# Reading a helical binder against an AAA+ lid domain

The target is an AAA ATPase AAA+ lid domain-containing protein from Bilateria, one of the broad family of enzymes that use ATP to do mechanical work on other molecules. Its binding site poses a mixed chemical problem. M53, M56, I60 and I68 offer a greasy surface, but R49, R57, R69 and K73 surround it with positive charge, and the acidic D77 sits in a loop at one edge. A binder must cover the oily part without leaving the charges poorly matched.

All the structures and binding outcomes described here were computed, not measured.

Target sequence: MSYGFLVDSRKQLLQLNLRDVKLAEDVDCSYVARLLDGYSGADITNVCRDAAMMSMRRRIAGLTPEEIRSLPKEEVDLPVTQQDFIEAINKTGKSVSKQDLVKYEKWMREFGST

Starting binder sequence: MAKRSGAGQTEEEDEAELMALLDGYMDLFARNRKRLGIKSKAEILLRALDFAEAELERRKRRRRAQ

Here is the predicted structure of the unmutated complex.
């Protein structure tokens, strides 16, 4: 049974998942790999997919459906930035942290009413 | 004091619902890209938008018929 990956292995897995993804010049894969300490290989794959979708979400924010349909196709394939990875990592989180948050949020709604 | 229970929606609430549907369908289609034969982010976006608008229209018709 293996847990997580060494930093070099995580970097290699990141590079594999990102081989067809345009990356902005500010992306430091070694830094991103360090942020993913404790994540499984499947979690890393999900983070890469989520980061790639963040760049598209960023471009369409605030646009109407008609404006979205008029976008040149290359503008919805913008390079993925370091911030896109950070946001994707924060969204995914570790499973244990999500359970604790859900429990506290439910408790706060029940006892934190004013 | 705001009280909303799902009866009648404003235009702002419709737009928020549309964007939530779009976000969900973009995620669904990205996860199933190979199965759906989708080859680009632009295709994900446009298919998701088409589907979200159709779903919102279906929901709006149902609400008007009540």
């Amino acid at each position: 049974m293996s847990y997580g990956f060494l930093v070099d292995s995580r970097k290699q897995l990141l590079q594999l998942n990102l081989r067809d993804v345009k990356l902005a010049e500010d992306v430091d894969c070694s830094y991103v790999a360090r942020l993913l300490d404790g994540y499984s290989g499947a979690d890393i794959t999900n983070v890469c997919r989520d980061a790639a979708m963040m760049s598209m979400r960023r471009r369409i924010a605030g646009l109407t459906p008609e404006e979205i349909r008029s976008l040149p196709k290359e503008e919805v394939d913008l390079p993925v930035t370091q911030q896109d990875f950070i946001e994707a990592i924060n969204k995914t989180g570790k499973s244990v942290s999500k359970q604790d948050l859900v429990k506290y949020e439910k408790w706060m709604r029940e006892f934190g009413s004013t | 004091m705001a009280k909303r229970s799902g009866a009648g929606q404003t235009e702002e609430e419709d737009e928020a619902e549309l964007m939530a549907l779009l976000d969900g369908y973009m995620d669904l289609f990205a996860r199933n890209r190979k199965r759906l034969g989708i080859k680009s982010k632009a295709e994900i976006l446009l298919r998701a938008l088409d589907f979200a608008e159709a779903e919102l229209e279906r929901r709006k018709r149902r609400r008007r018929a009540q």

The starting binder, a 66-residue minibinder, met this site with two helices. On helix 1, D23 formed a salt bridge with the target's R57, M26 lay against M56 and I60, and A30 sat on R49 and M53. On helix 2, I44, L45, L46 and L49 covered the greasy surface and its edge, K41 paired with D77, and D50 and E53 both formed salt bridges with R69. Each mutant below was compared with the working design, meaning the best sequence so far.

## D23E and K41E

The first mutant changed two charged residues. D23, on helix 1, made a salt bridge with the target's R57. K41, at the start of helix 2, made one with D77, and its side chain also hydrogen-bonded to the backbone of A52.

Once D23E and K41E were in the sequence, predicted affinity was lower, and the working design stayed as it was. Neither new side chain could be placed reliably in the model. E41 would bring negative charge towards acidic D77, which may have contributed, but the pair cannot be separated.

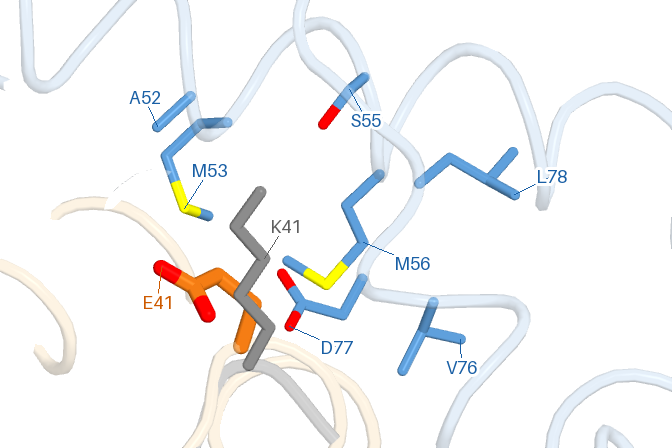
K41E laid onto the earlier design's pose, with the old side chain in gray, the new one in orange and target residues including A52, M53, M56, V76 and D77 in blue. Here and below, any dashes link polar atoms that lie close in one sampled model; some don't hold up in repeat predictions, and the text doesn't count them.

## I44L

I44, on helix 2, rested against the target's M53. I44L exchanged one greasy side chain for another of the same size.

The complex with I44L was predicted to be no different in strength from the working design, which was retained. L44 still met M53, and M19 on helix 1 gained a contact with I68. The likely reason is simply that size and greasiness were conserved.

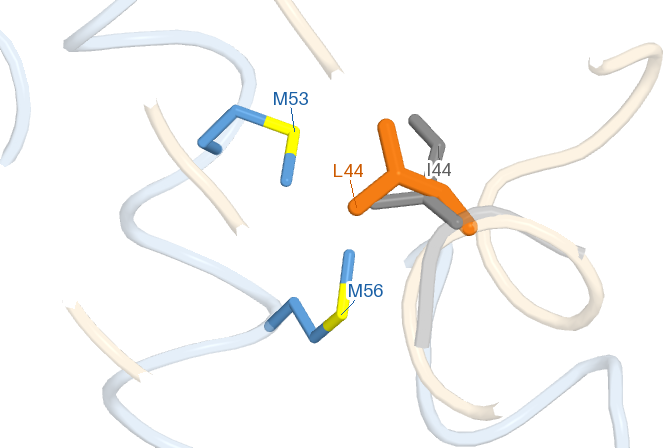
I44L beside M53 and M56 of the target, with the old binder laid onto the new pose.

## L28H and L46M

L28, on helix 1, had no lasting contact with the target. L46, on helix 2, lay against R69. This mutant replaced both.

As long as L28H and L46M were included, the binder was predicted to outbind the working design by a large margin, and both substitutions were carried forward. M46 touched I68 as well as R69, while H28 still made no steady contact. Elsewhere, L18 reached P65. These modest additions do not explain so large a gain, nor do they show which substitution produced it.

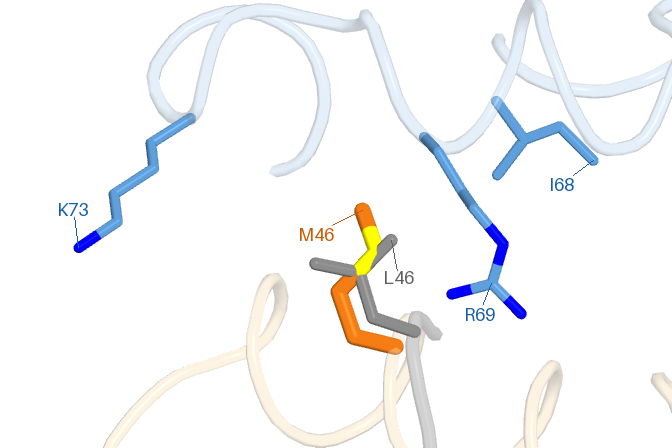
L46M beside I68, R69 and K73 of the target.

## L45I and E53S

In the new working design, L45 on helix 2 sat among four greasy target residues: M56, I60, I68 and V76. E53, further along the helix, held its salt bridge with R69.

With L45I and E53S, predicted binding came out weaker, so neither was kept. I45 retained M56 and I60 but lost I68 and V76. S53 only grazed R69; uncharged serine cannot form a salt bridge, which probably hurt. The shares of the two changes remain unknown.

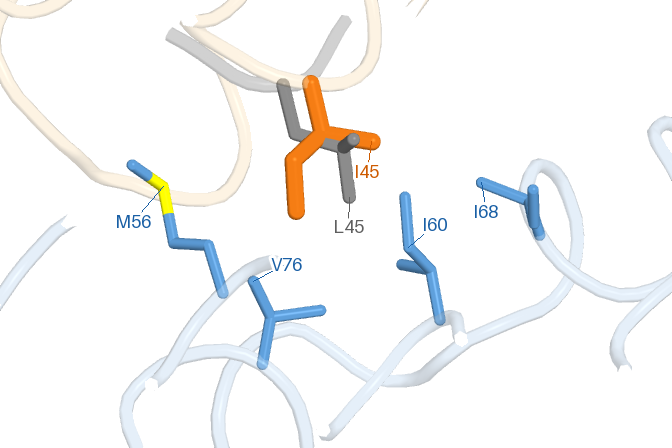
L45I beside M56, I60, I68 and V76 of the target.

## R33M and M46L

R33, on helix 1, had no steady contact with the target, and M46 touched I68 and R69. This mutant removed the positive charge at 33 and restored the original leucine at 46.

The binder with R33M and M46L was predicted to bind about as avidly as the working design, which did not change. L46 kept R69 and lost I68, while M33 touched nothing consistently. Methionine at 46 therefore has no clear advantage over leucine, although R33M could have masked a small one.

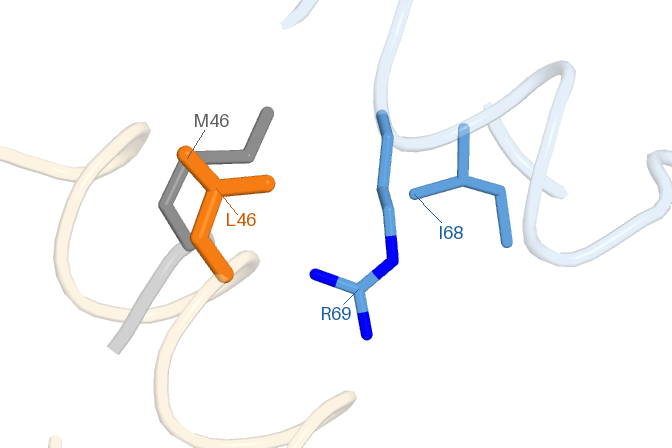
M46L beside I68 and R69 of the target.

## A30P and E53A

A30, on helix 1, fitted against R49 and M53. E53 was again paired with R69. The substitutions were A30P and E53A.

Once both were present, predicted affinity was lower, and the working design stood. P30 and A53 had no steady target contacts, and the whole binder shifted in its modelled pose. Proline fits poorly within a helix and alanine carries no charge, so either change could plausibly have done harm.

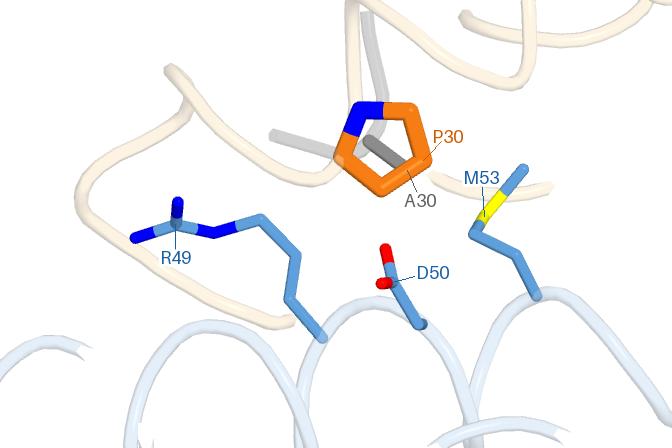
A30P beside R49, D50 and M53 of the target, with the old binder laid onto the new pose.

## K41V

K41 still made its salt bridge with D77 and its side-chain hydrogen bond to the backbone of A52. K41V gave up that charge for a compact, greasy side chain.

The complex bearing K41V was predicted to be tighter than with the working design, and V41 was carried forward. It lay against M53 and M56, and its backbone hydrogen-bonded to D77, as did that of neighboring A42. The likely reason is that a greasy side chain suits the two methionines better than a charged one.

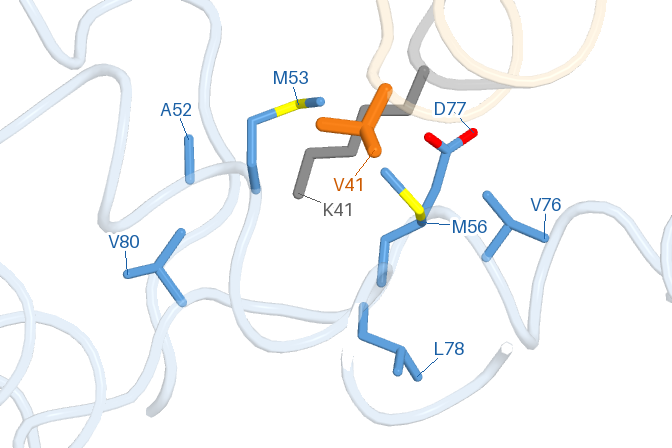
K41V beside target residues including A52, M53, M56, V76 and D77.

## L45Y and M46V

L45 remained in its greasy setting of M56, I60, I68 and V76, while M46 touched R69. This mutant put an aromatic ring at 45 and a shorter side chain at 46.

As long as L45Y and M46V were included, the binder was predicted to underperform the working design severely, and both were dropped. The model gave no reliable placement for either residue. Tyrosine's bulk may have been hard to accommodate, but this mutant alone cannot separate its effect from that of M46V.

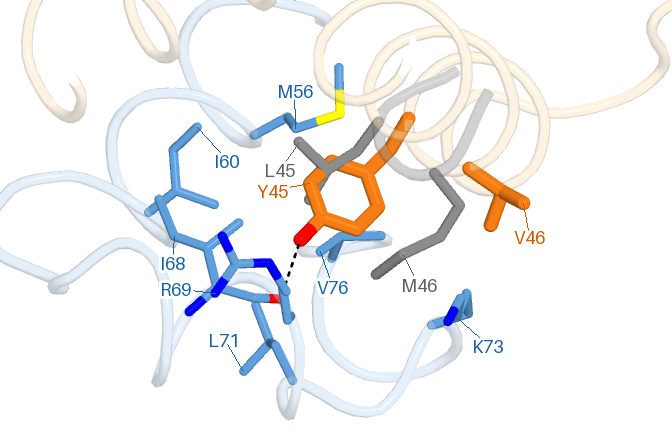
L45Y and M46V beside target residues including M56, I60, I68, R69 and V76.

## A42S

A42, on helix 2, sat against K73 and V76, with its backbone hydrogen-bonded to D77. A42S added one small hydroxyl group.

With A42S, predicted binding came out about equal to the working design, so alanine stayed. S42 preserved all of those contacts and formed another hydrogen bond with D77. A small polar group was evidently tolerated in the model, but the extra bond brought no visible gain.

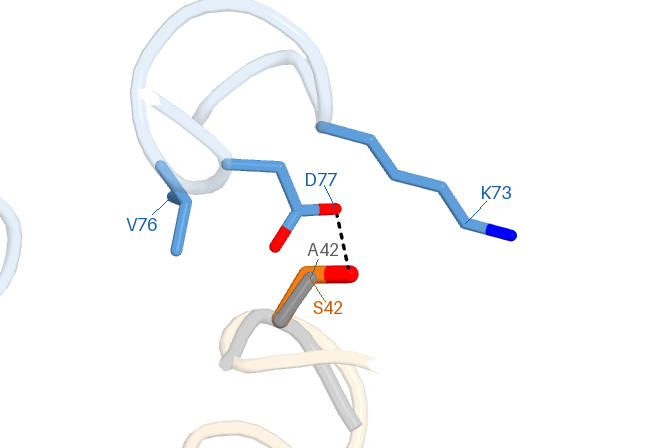
A42S beside K73, V76 and D77 of the target.

## V41A and E53F

V41 touched M53 and M56, with its backbone bonded to D77, and E53 paired with R69. V41A trimmed the first side chain, and E53F replaced the second with an uncharged aromatic ring.

The binder with V41A and E53F was predicted to bind far less avidly than the working design, which was kept. A41 held the backbone bond but lost both methionines, probably because its side chain is so small. F53 lay against P65 and R69 without the salt bridge. Either loss may have mattered.

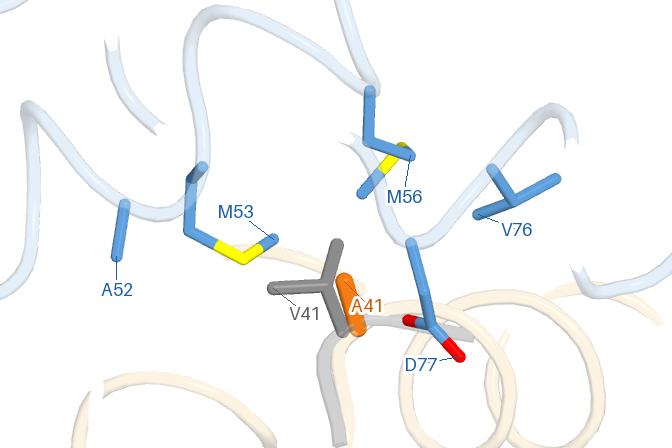
V41A beside A52, M53, M56, V76 and D77 of the target.

## M26Y and M46D

M26, on helix 1, covered M56 and I60, and M46 touched R69. The substitutions were M26Y and M46D.

Once they were in the sequence, predicted affinity was far lower, and the working design held. Y26 touched M53 and M56 but not I60. D46 only brushed R69, despite their opposite charges, and A30 lost both its contacts. Aspartate's short, charged side chain is a poor substitute for methionine on a greasy surface, though M26Y may have done as much damage.

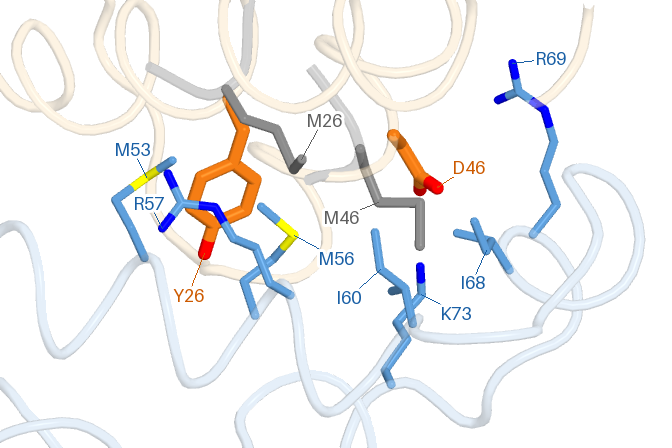
M26Y and M46D beside target residues including M53, M56, I60, I68 and R69.

## V41I

V41 was still in contact with M53 and M56. V41I lengthened that side chain by one carbon.

The complex with V41I was predicted to be no different in strength from the working design, so valine remained. I41 reproduced every contact, including the backbone hydrogen bond to D77. Similar shape and greasiness probably account for the tie.

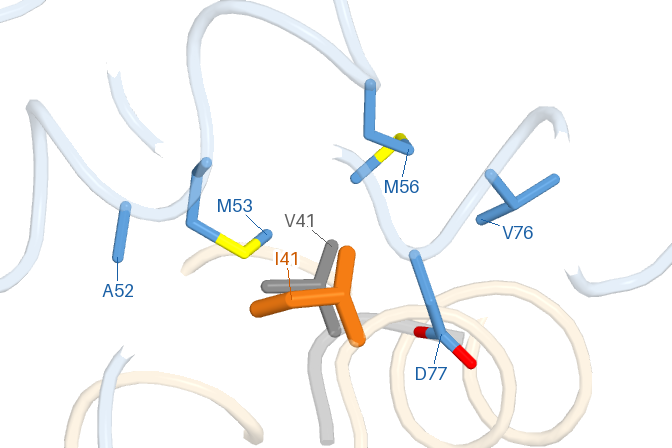
V41I beside A52, M53, M56, V76 and D77 of the target.

## S40R

S40, in the loop before helix 2, made only slight contact with D77. S40R placed a long, positively charged side chain there.

As long as S40R was included, the binder was predicted to fall far behind the working design, and serine stayed. R40 did form a salt bridge with D77, but the modelled pose shifted: A30 and R31 lost their packing against R49, and A42 lost V76. The new charge pair apparently did not repay that disruption.

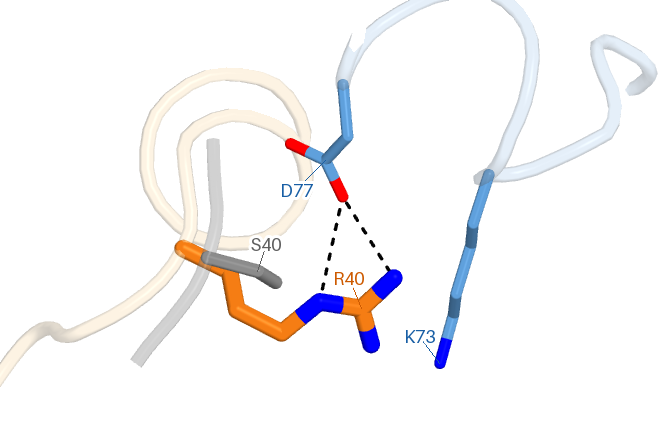
S40R beside K73 and D77 of the target.

## V41L and I44V

V41 touched M53 and M56, and I44 touched M53. This mutant made the first side chain larger and the second smaller, keeping both greasy.

With V41L and I44V, predicted binding came out weaker, and neither was kept. L41 retained only its backbone bond to D77, while V44 had no steady contact. The shared loss of methionine contact is a likely cause, but the two positions cannot be judged separately.

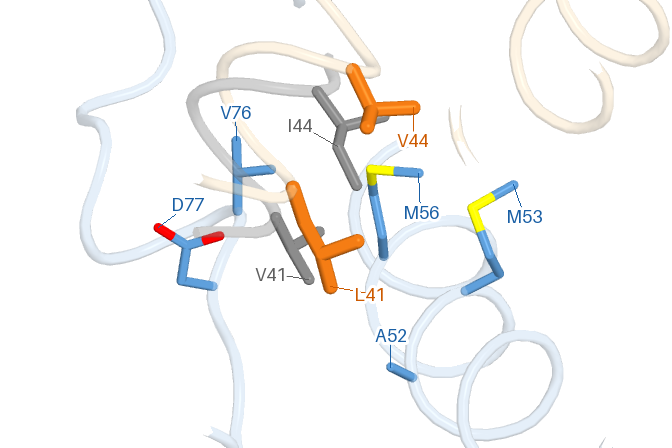
V41L and I44V beside A52, M53, M56, V76 and D77 of the target.

## A30T and L49Y

A30 sat against R49 and M53, and L49, on helix 2, against I68 and R69. The substitutions were A30T and L49Y.

The binder carrying both was predicted to bind less avidly than the working design, which was retained. Yet T30 kept its contacts, and Y49 kept its own while adding P65, including a side-chain hydrogen bond to that residue's backbone. The contacts do not explain the loss.

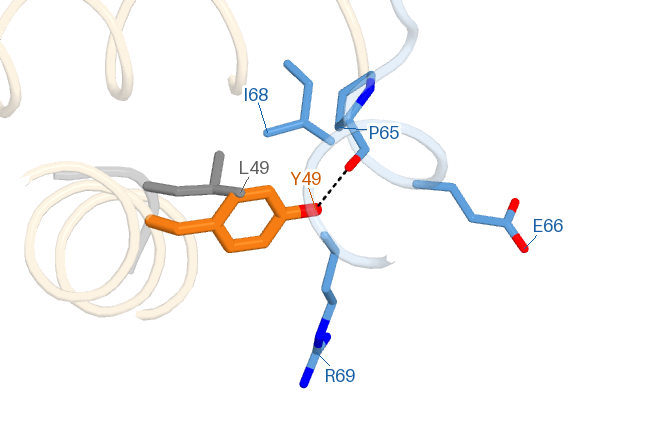
L49Y beside P65, E66, I68 and R69 of the target.

## V41K and A42T

V41 touched the two methionines. A42 touched K73 and V76, with its backbone bonded to D77. This mutant restored the original lysine at 41 and put threonine at 42.

Once V41K and A42T were present, predicted affinity was lower, and both were set aside. K41 recovered its salt bridge with D77 and its hydrogen bond to the backbone of A52, but T42 lost its backbone bond and most of its packing. The result agrees with the earlier preference for valine over lysine, though A42T clouds it.

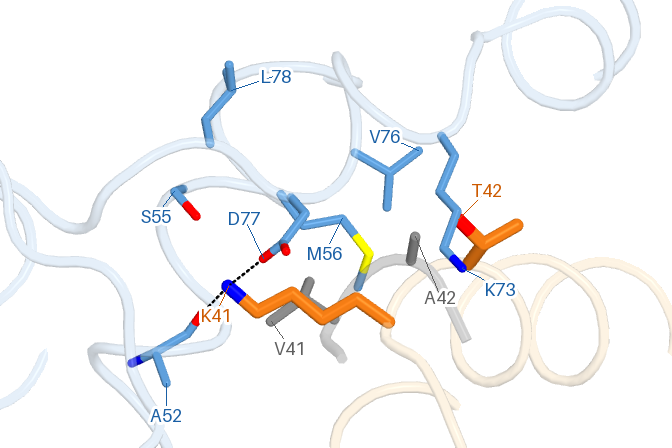
V41K and A42T beside target residues including A52, M56, K73, V76 and D77.

## L45Y

L45 still touched M56, I60, I68 and V76. Here L45Y was made alone.

The complex with L45Y was predicted to be much looser than with the working design, and leucine stayed. Again the model could not place Y45 reliably. This isolates the substitution: tyrosine was badly tolerated here without any help from M46V, probably because of its bulk or its polar hydroxyl.

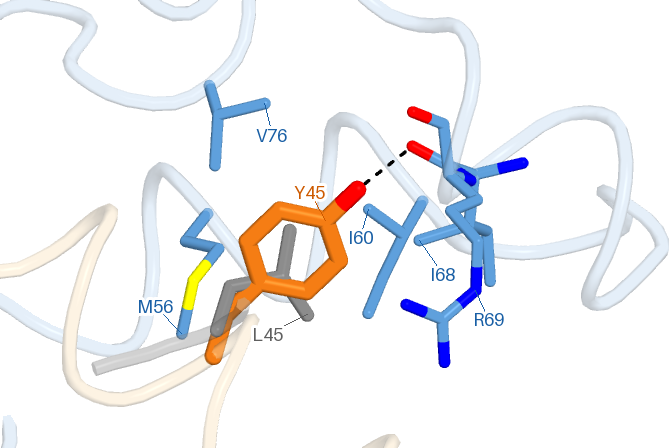
L45Y beside M56, I60, I68, R69 and V76 of the target.

## E15R and A42T

E15, near the start of helix 1, touched P65, and A42 kept its contacts with K73, V76 and D77. E15R reversed a charge, and A42T returned with V41 left in place.

As long as E15R and A42T were included, the binder was predicted to track the working design closely, so neither was adopted. R15 barely met G62. T42 kept K73 and the backbone bond to D77, adding another hydrogen bond to D77, but lost V76. The pair was tolerated, with no sign that either helped.

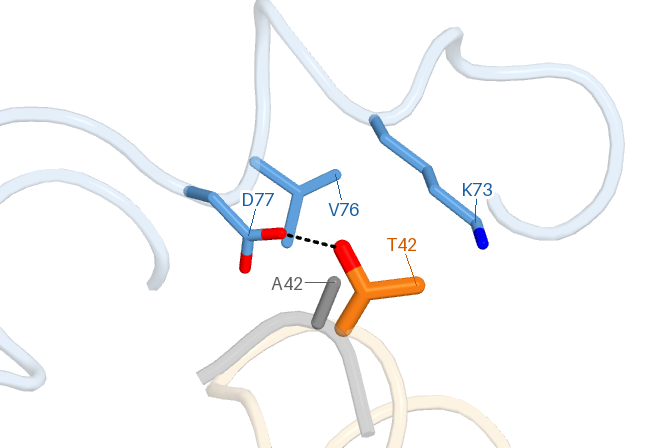
A42T beside K73, V76 and D77 of the target.

## L45T

L45 once more faced M56, I60, I68 and V76. L45T replaced it with a smaller, partly polar side chain.

With L45T, predicted binding came out weaker, and leucine was kept. T45 touched only M56. M46 and L49 gained contacts with I68 and P65, but E15, M26 and V41 each lost one. Threonine is probably too small and too polar to cover this greasy surface.

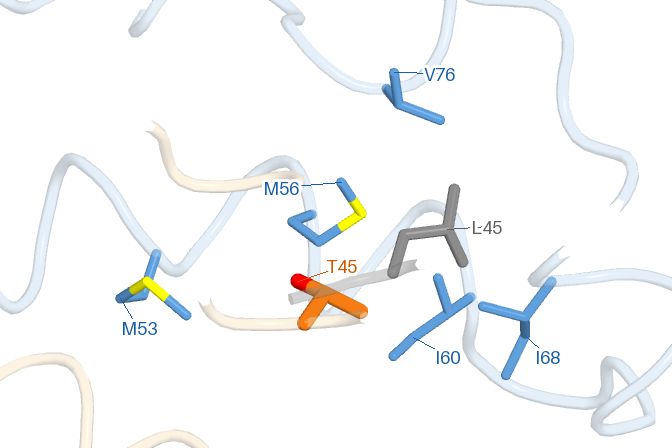
L45T beside M53, M56, I60, I68 and V76 of the target.

## The final design

The best sequence overall was the starting binder with L28H, L46M and K41V. It was predicted to bind far more tightly than the start.

Final binder sequence: MAKRSGAGQTEEEDEAELMALLDGYMDHFARNRKRLGIKSVAEILMRALDFAEAELERRKRRRRAQ

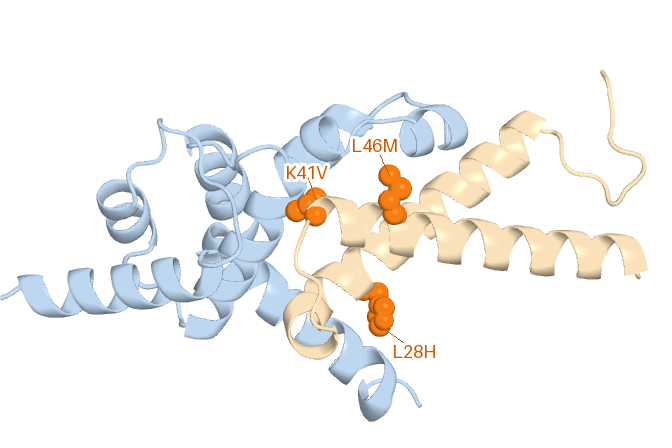
The whole final complex, with the target in pale blue, the binder in pale orange and the side chains that differ from the start as orange spheres.

## What this target wants from a binder

The predictions favor a greasy core on helix 2, held in place by acidic residues at its edges. Position 45 gives the clearest lesson. Leucine covers M56, I60, I68 and V76, while tyrosine and threonine, each tested alone, were predicted to weaken binding, tyrosine severely. Isoleucine also fared poorly, but only alongside E53S.

Position 41 favors valine or isoleucine against M53 and M56. Valine beat lysine when tested alone, even though lysine had a salt bridge. Alanine and leucine appeared only in weaker double mutants, so the case against them is less certain. At 44, isoleucine and leucine were equivalent, and valine remains doubtful. Position 42 accepts alanine or serine, and threonine's results depended on its partner.

Around that core, the acids D23, D50 and E53 answer the target's R57 and R69. Every mutant that lost E53 was predicted to be weaker, but always with a second change, so keeping the glutamate is prudent, not proven. The same caution applies to M26, A30 and L49, whose replacements were never tested alone.

L28H and L46M are best kept together, since their large predicted gain was never divided between them. Leucine at 46 was tolerated alongside R33M, whereas valine and aspartate appeared only in much weaker pairs.

The predictions advise against bulky or polar side chains at 45 and against arginine at 40. They also warn against judging a substitution by one new contact: S40R gained a salt bridge and L49Y a hydrogen bond, yet both mutants were predicted to bind less well. Here, preserving the fit of the whole interface appears to matter more than adding a single attraction.